Substitutions in an antibody Fv against an archaeal tetratricopeptide repeat protein

A tryptophan, set in a loop between two helices, was the most distinctive residue of a largely helical site on this archaeal tetratricopeptide repeat protein. All structures and binding effects described here were computed rather than measured, and may be mistaken.

Target sequence: MEQENHPLDGDLELKAREARVYVIAGEGYLKERWYSQADSCFYNALLLQPDNLDANLGIGQIHLESRAYAKAAERFQKALDLNPEHTRAQKCYTLAMELNAESKDDHTSSIRRIYEADVSEKTVN

Starting Fv: VH: QVQLLESGAVLARPGTSVKISCKASGFIYRGDQVHWVKQRPGQGLEWIGGNNLDSGETMYDPKFQGRVTITADTSTSTVFMELSSLRSEDTAVYYCARDALFSLQYWGQGTLVTVSS VL: DIQMTQSPSSLSASVGDRVTITCKASQDVSNFLSWYQQKPEKAPKSLIYYAAYLADGVPSRFSGSGSGTDYTLTISSLQPEDFATYYCLQTLPGSWTFGGGTKVEIK

Structure prediction before any mutation:
Amino acid sequence: MEQENHPLDGDLELKAREARVYVIAGEGYLKERWYSQADSCFYNALLLQPDNLDANLGIGQIHLESRAYAKAAERFQKALDLNPEHTRAQKCYTLAMELNAESKDDHTSSIRRIYEADVSEKTVN
Amino acid sequence: QVQLLESGAVLARPGTSVKISCKASGFIYRGDQVHWVKQRPGQGLEWIGGNNLDSGETMYDPKFQGRVTITADTSTSTVFMELSSLRSEDTAVYYCARDALFSLQYWGQGTLVTVSS
Amino acid sequence: DIQMTQSPSSLSASVGDRVTITCKASQDVSNFLSWYQQKPEKAPKSLIYYAAYLADGVPSRFSGSGSGTDYTLTISSLQPEDFATYYCLQTLPGSWTFGGGTKVEIK
């Protein structure tokens, strides 16, 4: 059995490629509200690439839709640490913090609207 | 690198059962599934069912419900398919395949099951 | 429960031709649709996942498109190694269904 025969750059490239694939799968499941499957995909992406921005956004979204607002804010903060200019992360972080403080009954439509706008924009690009 | 190795060809009589195996190697990610696919000689692909390696949950095509049992031994990374009450139309190659990305990315070599009277 | 109607069941084409193969689902499968290539005596090979994403190592002449119930596999310029049988598979969580297959033969 051969261990670590790949150049360090080759290992990173393979991990990034596989992580992107899990992000695509997770976003597909999340779009259709298959949360358990989406969660598994995003965690697999983070296993391969711990600083994956899109995986953090995905997990944050799952937390928002399950009303775990503090955990959602934590994930969106991690996304903002990676890219402070990320528009969806900014909006979702603000929403998560506001919802955490206010304890409102049902914000499901607002949470989903931000996600779907972002997914539409990324797909067109 | 993921590989799937299936057990060898089987000759069986109608009315009996067959149990075939699929050994997975390589890293298995959370939520990965192994699926079984049937192909009769000269015919198309037919999905039989799948098993979630993490949870143990199984799914079956209704056509095979009640005749097929898919199980896993996580300590050996092996998935099994048992098909009972064999009929002549069960003569086929049976593939195991591993789900990644809503698709069957990795396939075993196939196991020929021949049911003869 | 979901029926997949794949067409045509066979076609003849020349090297360099543009080939299109379609799958129609009996209900919306929300891009949970993949495409496979199978050569005689071999296991199938993944081509396309989530309707339009190329599987690793698949040449760019292959592409997938569609949404909802209607999906298409396109080979932009057929090569000698592309003569094979092609299948779609719907993979919504739950029961999965293959299309009937399309045999692509040399003209």

Residues were numbered sequentially along each chain, not by an antibody scheme. Each round was built on and compared with the parent sequence, the best design up to that point.

Round 1. Heavy-chain Leu101→Asp gave a large predicted loss. The leucine, in CDR-H3, had rested against target Val21, whereas the variant could not be placed reliably on the target. A carboxylate is costly to bury against a nonpolar helix face, which probably explained the result. The parent sequence was kept.

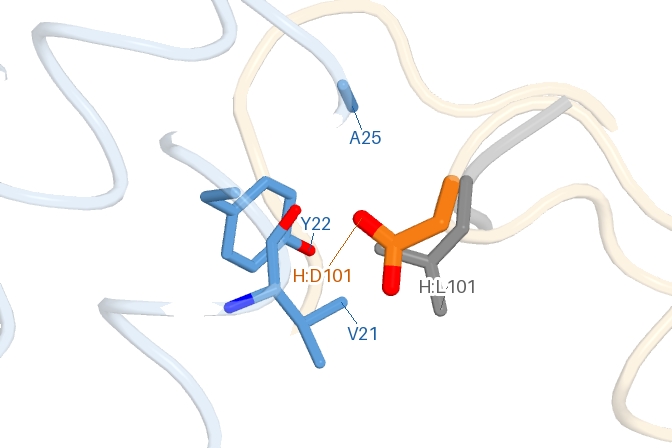
Heavy-chain Leu101→Asp, laid onto the parent's pose, near target Val21, Tyr22 and Ala25, with the old side chain gray, the new one orange and target residues blue. Throughout, dashed lines are the polar contacts of just the one model drawn; a bond that most other predictions lack is treated as absent in the text.

Round 2. With heavy-chain Phe102→Tyr + light-chain Tyr49→Arg + light-chain Tyr53→Ala, predicted affinity was lower. Tyr102, in CDR-H3, kept the phenylalanine's contacts with target Ala25 and Tyr29, reached Cys41 and hydrogen-bonded to the Ala25 backbone. At framework position 49, a tyrosine that had grazed target Val21 and Ile24 gave way to an arginine that paired with Glu18 but lay near the like charge of Arg17. Ala53, in CDR-L2, touched target Val21 instead of Ile24. The pose shifted, and heavy-chain Tyr29 lost target Leu47 and Leu48. The new polar bonds apparently did not repay the disturbed packing, and none of the substitutions was retained.

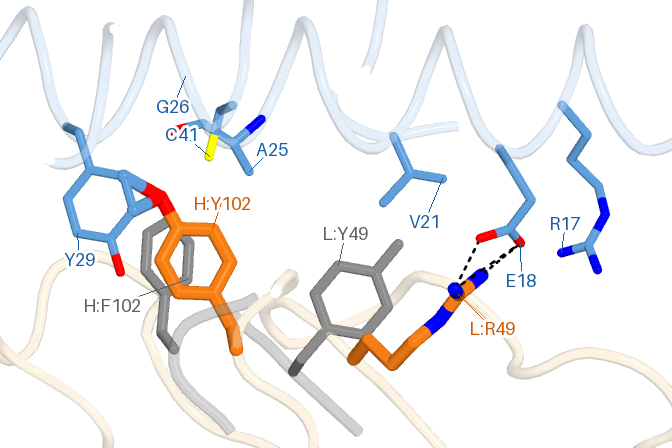
Heavy-chain Phe102→Tyr + light-chain Tyr49→Arg, with target Arg17, Glu18, Val21, Ala25, Tyr29 and Cys41.

Round 3. Heavy-chain Phe102→Pro produced a predicted gain and entered the parent sequence. Proline stayed against target Ala25 but gave up the phenylalanine's contact with target Tyr29, while heavy-chain Tyr29 lost target Leu47. Contacts alone therefore did not explain the gain. Proline restricts the backbone and may have steadied CDR-H3 in a shape suited to the helix.

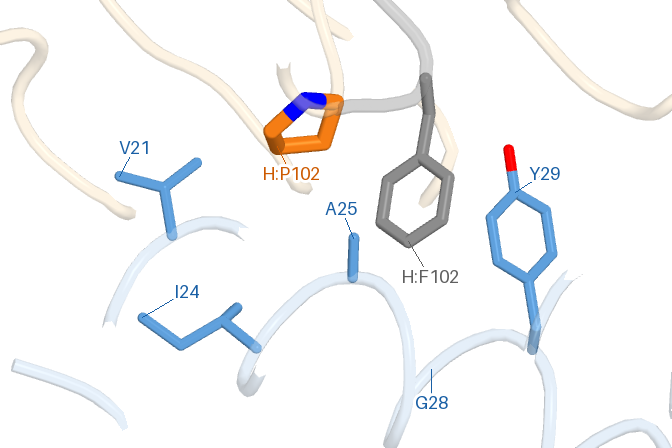
Heavy-chain Phe102→Pro, with target Val21, Ile24, Ala25, Gly28 and Tyr29.

Round 4. Predicted affinity was much lower for heavy-chain Arg30→Asn + heavy-chain Leu101→Arg + light-chain Ser30→Arg, and no dependable pose emerged. In the parent sequence, heavy-chain Arg30 of CDR-H1 had formed a salt bridge with target Asp39 and lain along Ser40 and Tyr43. Leu101 had covered target Val21 and Tyr22, and Ser30 of CDR-L1 had touched target Glu32. A charge at position 101 was again a plausible cause, although the three effects could not be separated. The variant was dropped.

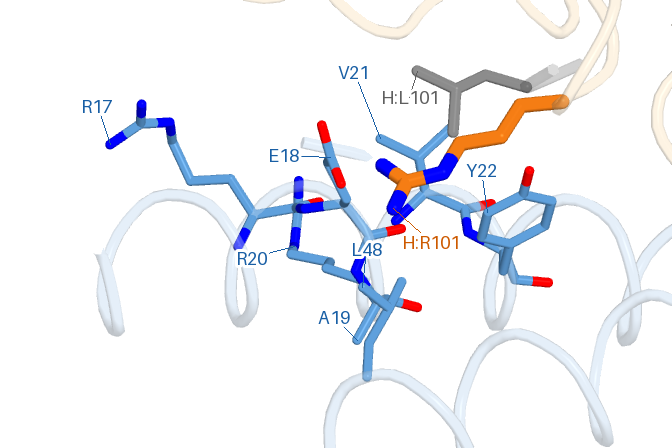
Heavy-chain Leu101→Arg, laid onto the parent's pose, near target Arg17, Glu18, Val21, Tyr22 and Leu48.

Round 5. Heavy-chain Leu101→Trp + heavy-chain Tyr106→His + light-chain Tyr53→Trp led to a large predicted loss. The substitutions replaced the leucine on target Val21 and Tyr22, a CDR-H3 tyrosine that skimmed Glu18, and the CDR-L2 tyrosine lying against Arg20 and Ile24. The variant's placement was too uncertain to assign new contacts. Two bulky indoles may have crowded the helix, though neither was tested alone. The parent sequence stood.

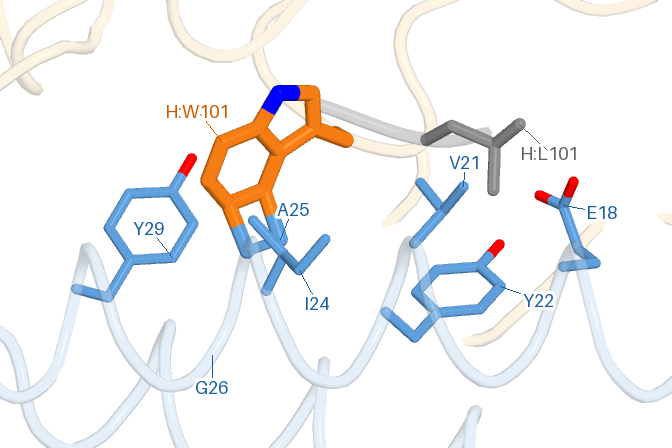
Heavy-chain Leu101→Trp, with target Glu18, Val21, Tyr22, Ala25 and Tyr29.

Round 6. Heavy-chain Arg30→Phe lowered predicted affinity and was not kept. Phenylalanine preserved the packing on target Ser40 and Tyr43, as well as the backbone hydrogen bond to Asn44, but could not form the salt bridge with Asp39. This suggested that the arginine's charge mattered in addition to its long hydrocarbon stem.

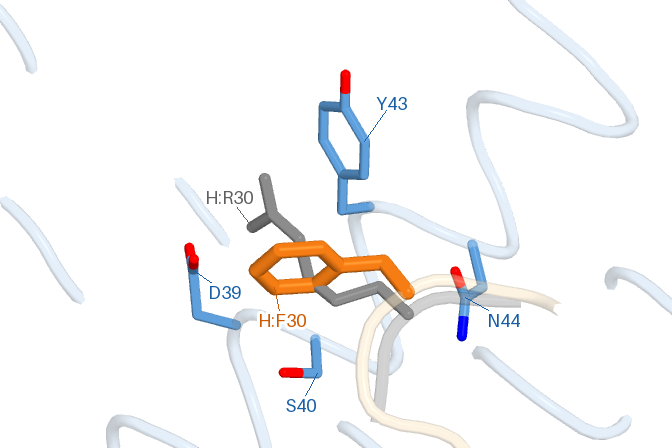
Heavy-chain Arg30→Phe, with target Asp39, Ser40, Tyr43 and Asn44.

Round 7. For heavy-chain Gln105→Lys + light-chain Ser30→Lys + light-chain Tyr50→Met, predicted affinity was higher. Gln105, in CDR-H3, had made no lasting contact, whereas lysine formed a salt bridge with target Glu18. Lys30 added a salt bridge to the serine's existing contact with target Glu32. Met50, in CDR-L2, held target Ile24 but lost Gly28, and light-chain Phe32 gained target Trp34. Pairing glutamates at opposite ends of one helix was a plausible source of the gain, and all three substitutions were carried forward.

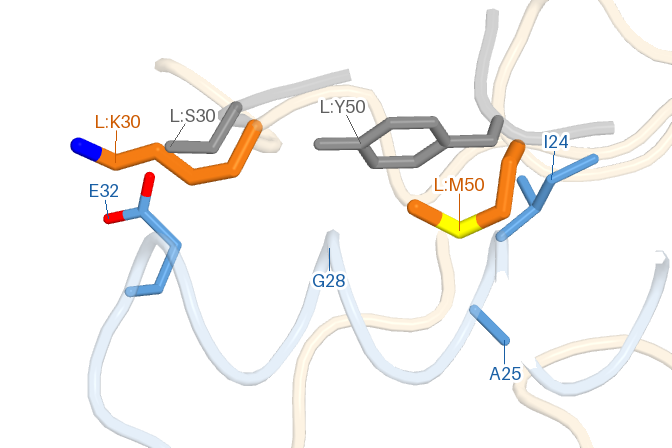
Light-chain Tyr50→Met + light-chain Ser30→Lys, with target Ile24, Ala25, Gly28 and Glu32.

Round 8. A predicted loss followed light-chain Phe32→Trp. Both rings, in CDR-L1, contacted target Gly28, Tyr29 and Trp34. Heavy-chain Tyr29 gained a hydrogen bond to target Glu18, and light-chain Met50 reached target Ala25, but heavy-chain Pro102 lost its hold on that alanine. The larger ring may have displaced its neighbours without finding new partners. Phenylalanine stayed.

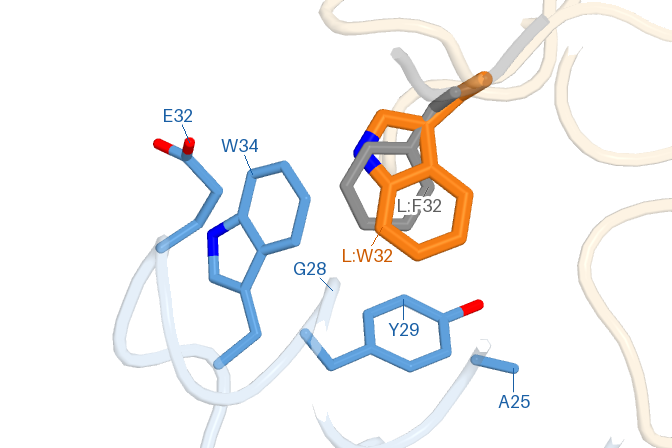
Light-chain Phe32→Trp, with target Ala25, Gly28, Tyr29, Glu32 and Trp34.

Round 9. Light-chain Met50→Tyr left predicted affinity about the same, so methionine remained. The restored tyrosine covered target Gly28 as well as Ile24, and heavy-chain Leu101 exchanged target Val21 for target Tyr29. Either side chain seemed adequate over Ile24. The gain in round 7 thus probably came from one or both lysines.

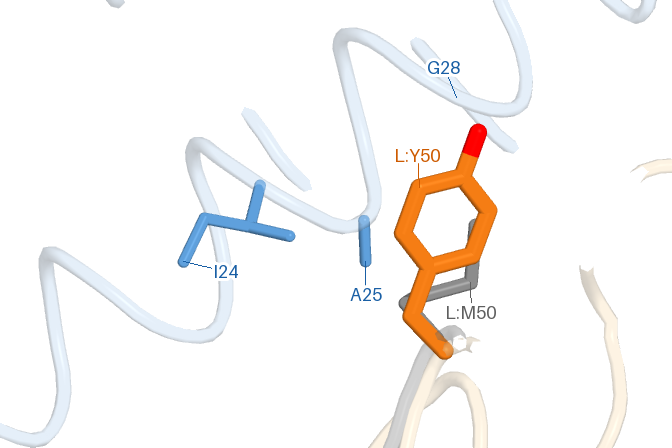
Light-chain Met50→Tyr, with target Ile24, Ala25 and Gly28.

Round 10. Light-chain Trp96→Ala raised predicted affinity and was adopted. Neither side chain at this CDR-L3 position touched the target consistently, so contacts offered no explanation. This part of CDR-L3 usually lies near the heavy chain, and removing bulk may have let the adjacent loops settle differently.

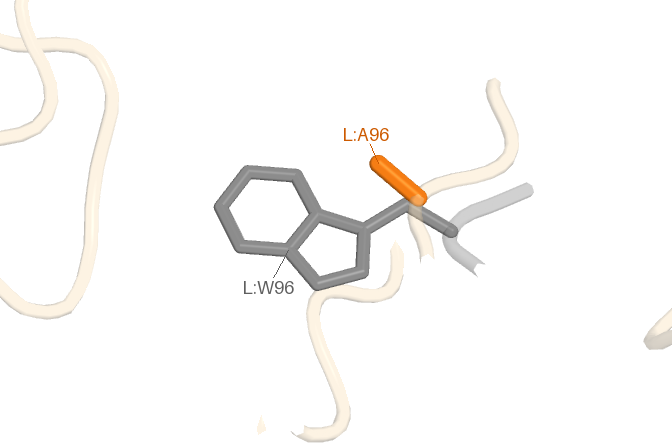
Light-chain Trp96→Ala, with no target residue close enough to be drawn.

Round 11. Light-chain Tyr49→His + light-chain Pro93→His gave lower predicted affinity. His49 kept target Val21 but lost Ile24, while His93, in CDR-L3, kept target Trp34 but lost Tyr29. Light-chain Phe32 and Leu92 both came away from Trp34, and the salt bridge from light-chain Asp56 to target Arg17 broke, although light-chain Met50 gained target Ala25. The more polar histidines probably suited these hydrophobic patches less well, but their shares of the loss were unknown. Both were discarded.

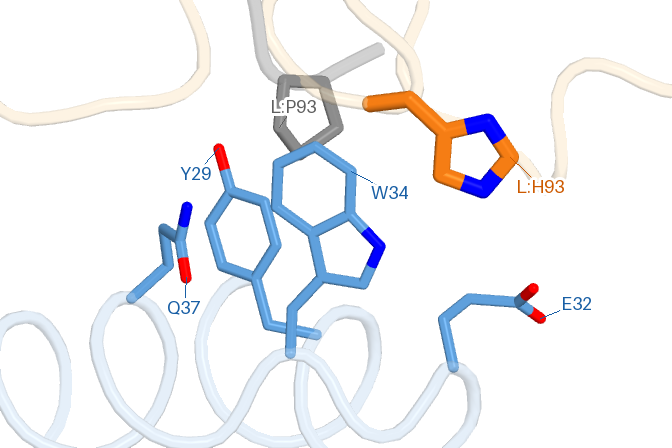
Light-chain Pro93→His, with target Tyr29, Glu32, Trp34 and Gln37.

Round 12. Light-chain Lys30→Arg resulted in a predicted loss. Arginine reproduced both the packing and the salt bridge with target Glu32, yet nearby light-chain Phe32 lost target Gly28. The broader guanidinium group may have nudged CDR-L1, although the contacts gave only this weak clue. Lysine was retained.

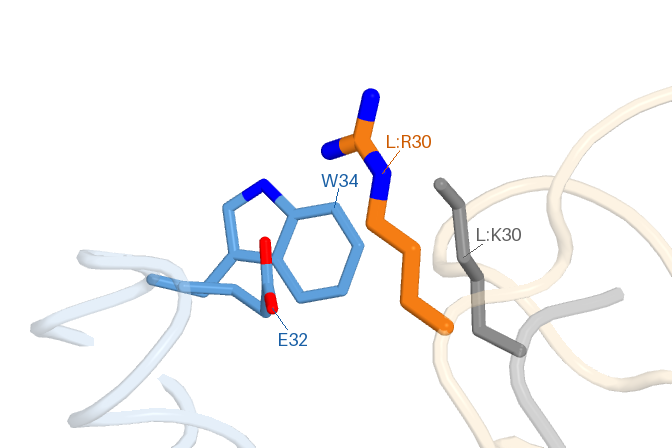
Light-chain Lys30→Arg, with target Glu32 and Trp34.

Round 13. Predicted affinity fell with heavy-chain Gly26→Arg + heavy-chain Tyr29→Leu + heavy-chain Arg30→Asn, all in CDR-H1. Position 26 made no stable contact before or after, and leucine matched the tyrosine's contacts with target Tyr22, Asn44 and Leu48. Asn30 kept only the backbone hydrogen bond to target Asn44, losing Asp39, Ser40 and Tyr43. Heavy-chain Phe27 also lost target Leu47. Removal of Arg30 was a likely contributor, in keeping with round 6, and the parent sequence was unchanged.

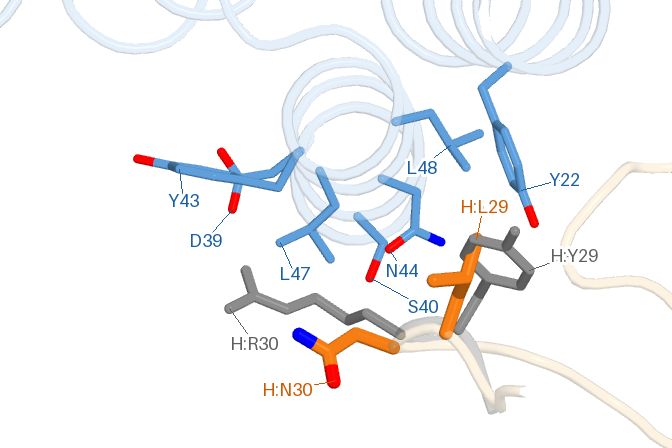
Heavy-chain Tyr29→Leu + heavy-chain Arg30→Asn, with target Tyr22, Asp39, Ser40, Tyr43, Asn44, Leu47 and Leu48.

Round 14. Heavy-chain Gly26→Thr made no appreciable difference to predicted affinity. Like glycine, threonine had no sustained contact with the target, so the position appeared to tolerate a small side chain without profiting from it. Glycine was left in place.

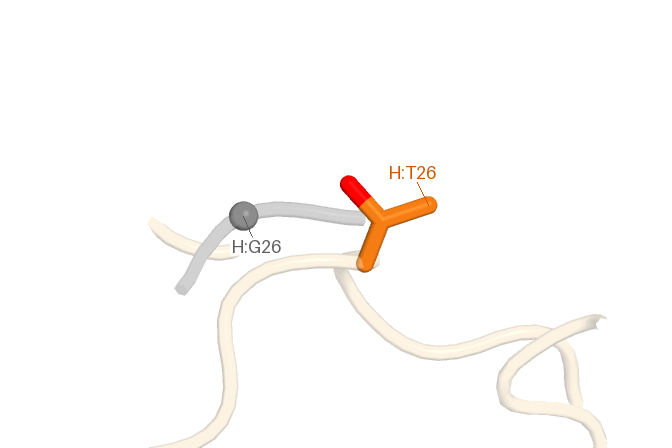
Heavy-chain Gly26→Thr, with the parent laid onto the new pose and no target residue close enough to be drawn.

Round 15. Heavy-chain Asp99→Phe + light-chain Met50→Tyr yielded a predicted gain, and both were kept. Asp99, in CDR-H3, had lacked a regular target partner, and phenylalanine only brushed target Tyr29. Tyr50 again added target Gly28 to Ile24. Heavy-chain Leu101 gained target Tyr29 and Gln37, while light-chain Pro93 lost that tyrosine. Because Met50→Tyr alone had been neutral in an earlier parent sequence, Phe99 or the combination probably mattered, perhaps by removing a charge beside a nonpolar surface and reshaping CDR-H3.

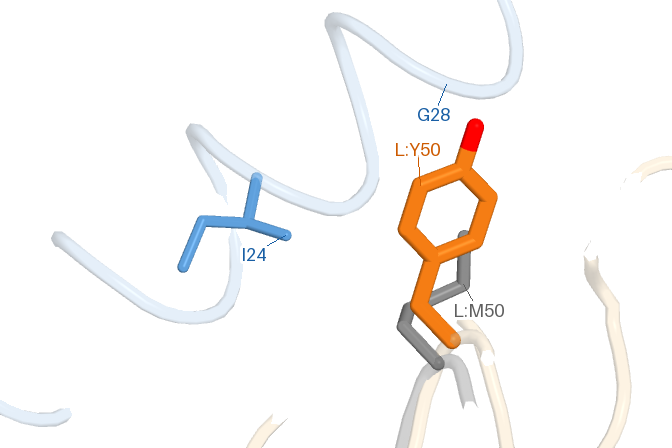
Light-chain Met50→Tyr, with target Ile24 and Gly28.

The round 15 variant was the best overall, with a confidently modelled interface and much higher predicted affinity than the starting Fv. It carried heavy-chain Asp99→Phe, Phe102→Pro and Gln105→Lys, together with light-chain Ser30→Lys and Trp96→Ala.

Final Fv: VH: QVQLLESGAVLARPGTSVKISCKASGFIYRGDQVHWVKQRPGQGLEWIGGNNLDSGETMYDPKFQGRVTITADTSTSTVFMELSSLRSEDTAVYYCARFALPSLKYWGQGTLVTVSS VL: DIQMTQSPSSLSASVGDRVTITCKASQDVKNFLSWYQQKPEKAPKSLIYYAAYLADGVPSRFSGSGSGTDYTLTISSLQPEDFATYYCLQTLPGSATFGGGTKVEIK

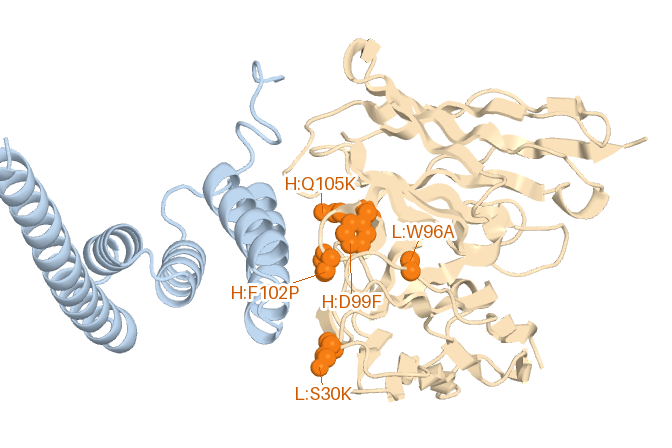
The whole final complex, with the target pale blue, the Fv pale orange and the side chains that differ from the start as orange spheres.

Taken together, the predictions favored a nonpolar centre of moderate bulk. Heavy-chain Leu101 finished against target Tyr29, Gln37 and Cys41, with heavy-chain Pro102 on target Ala25 and Tyr29. Light-chain Tyr49, Tyr50 and Tyr53 covered target Ile24, and light-chain Phe32, Leu92 and Pro93 surrounded target Trp34. Heavy-chain Phe27 and Tyr29 supplied aromatic cover for the patch around target Leu47.

At the rim, the predictions favored complementary charges: heavy-chain Arg30 for target Asp39, heavy-chain Lys105 for target Glu18, light-chain Lys30 for target Glu32, and light-chain Asp56 for target Arg17. Alanine was preferred to tryptophan at light-chain position 96, despite making no steady contact. The predictions argued against charge at heavy-chain position 101, loss of heavy-chain Arg30, and enlargement of light-chain Lys30 or Phe32. On the evidence of combined substitutions only, they also disfavored tryptophan at heavy-chain position 101 and polar replacements for light-chain Tyr49 and Pro93.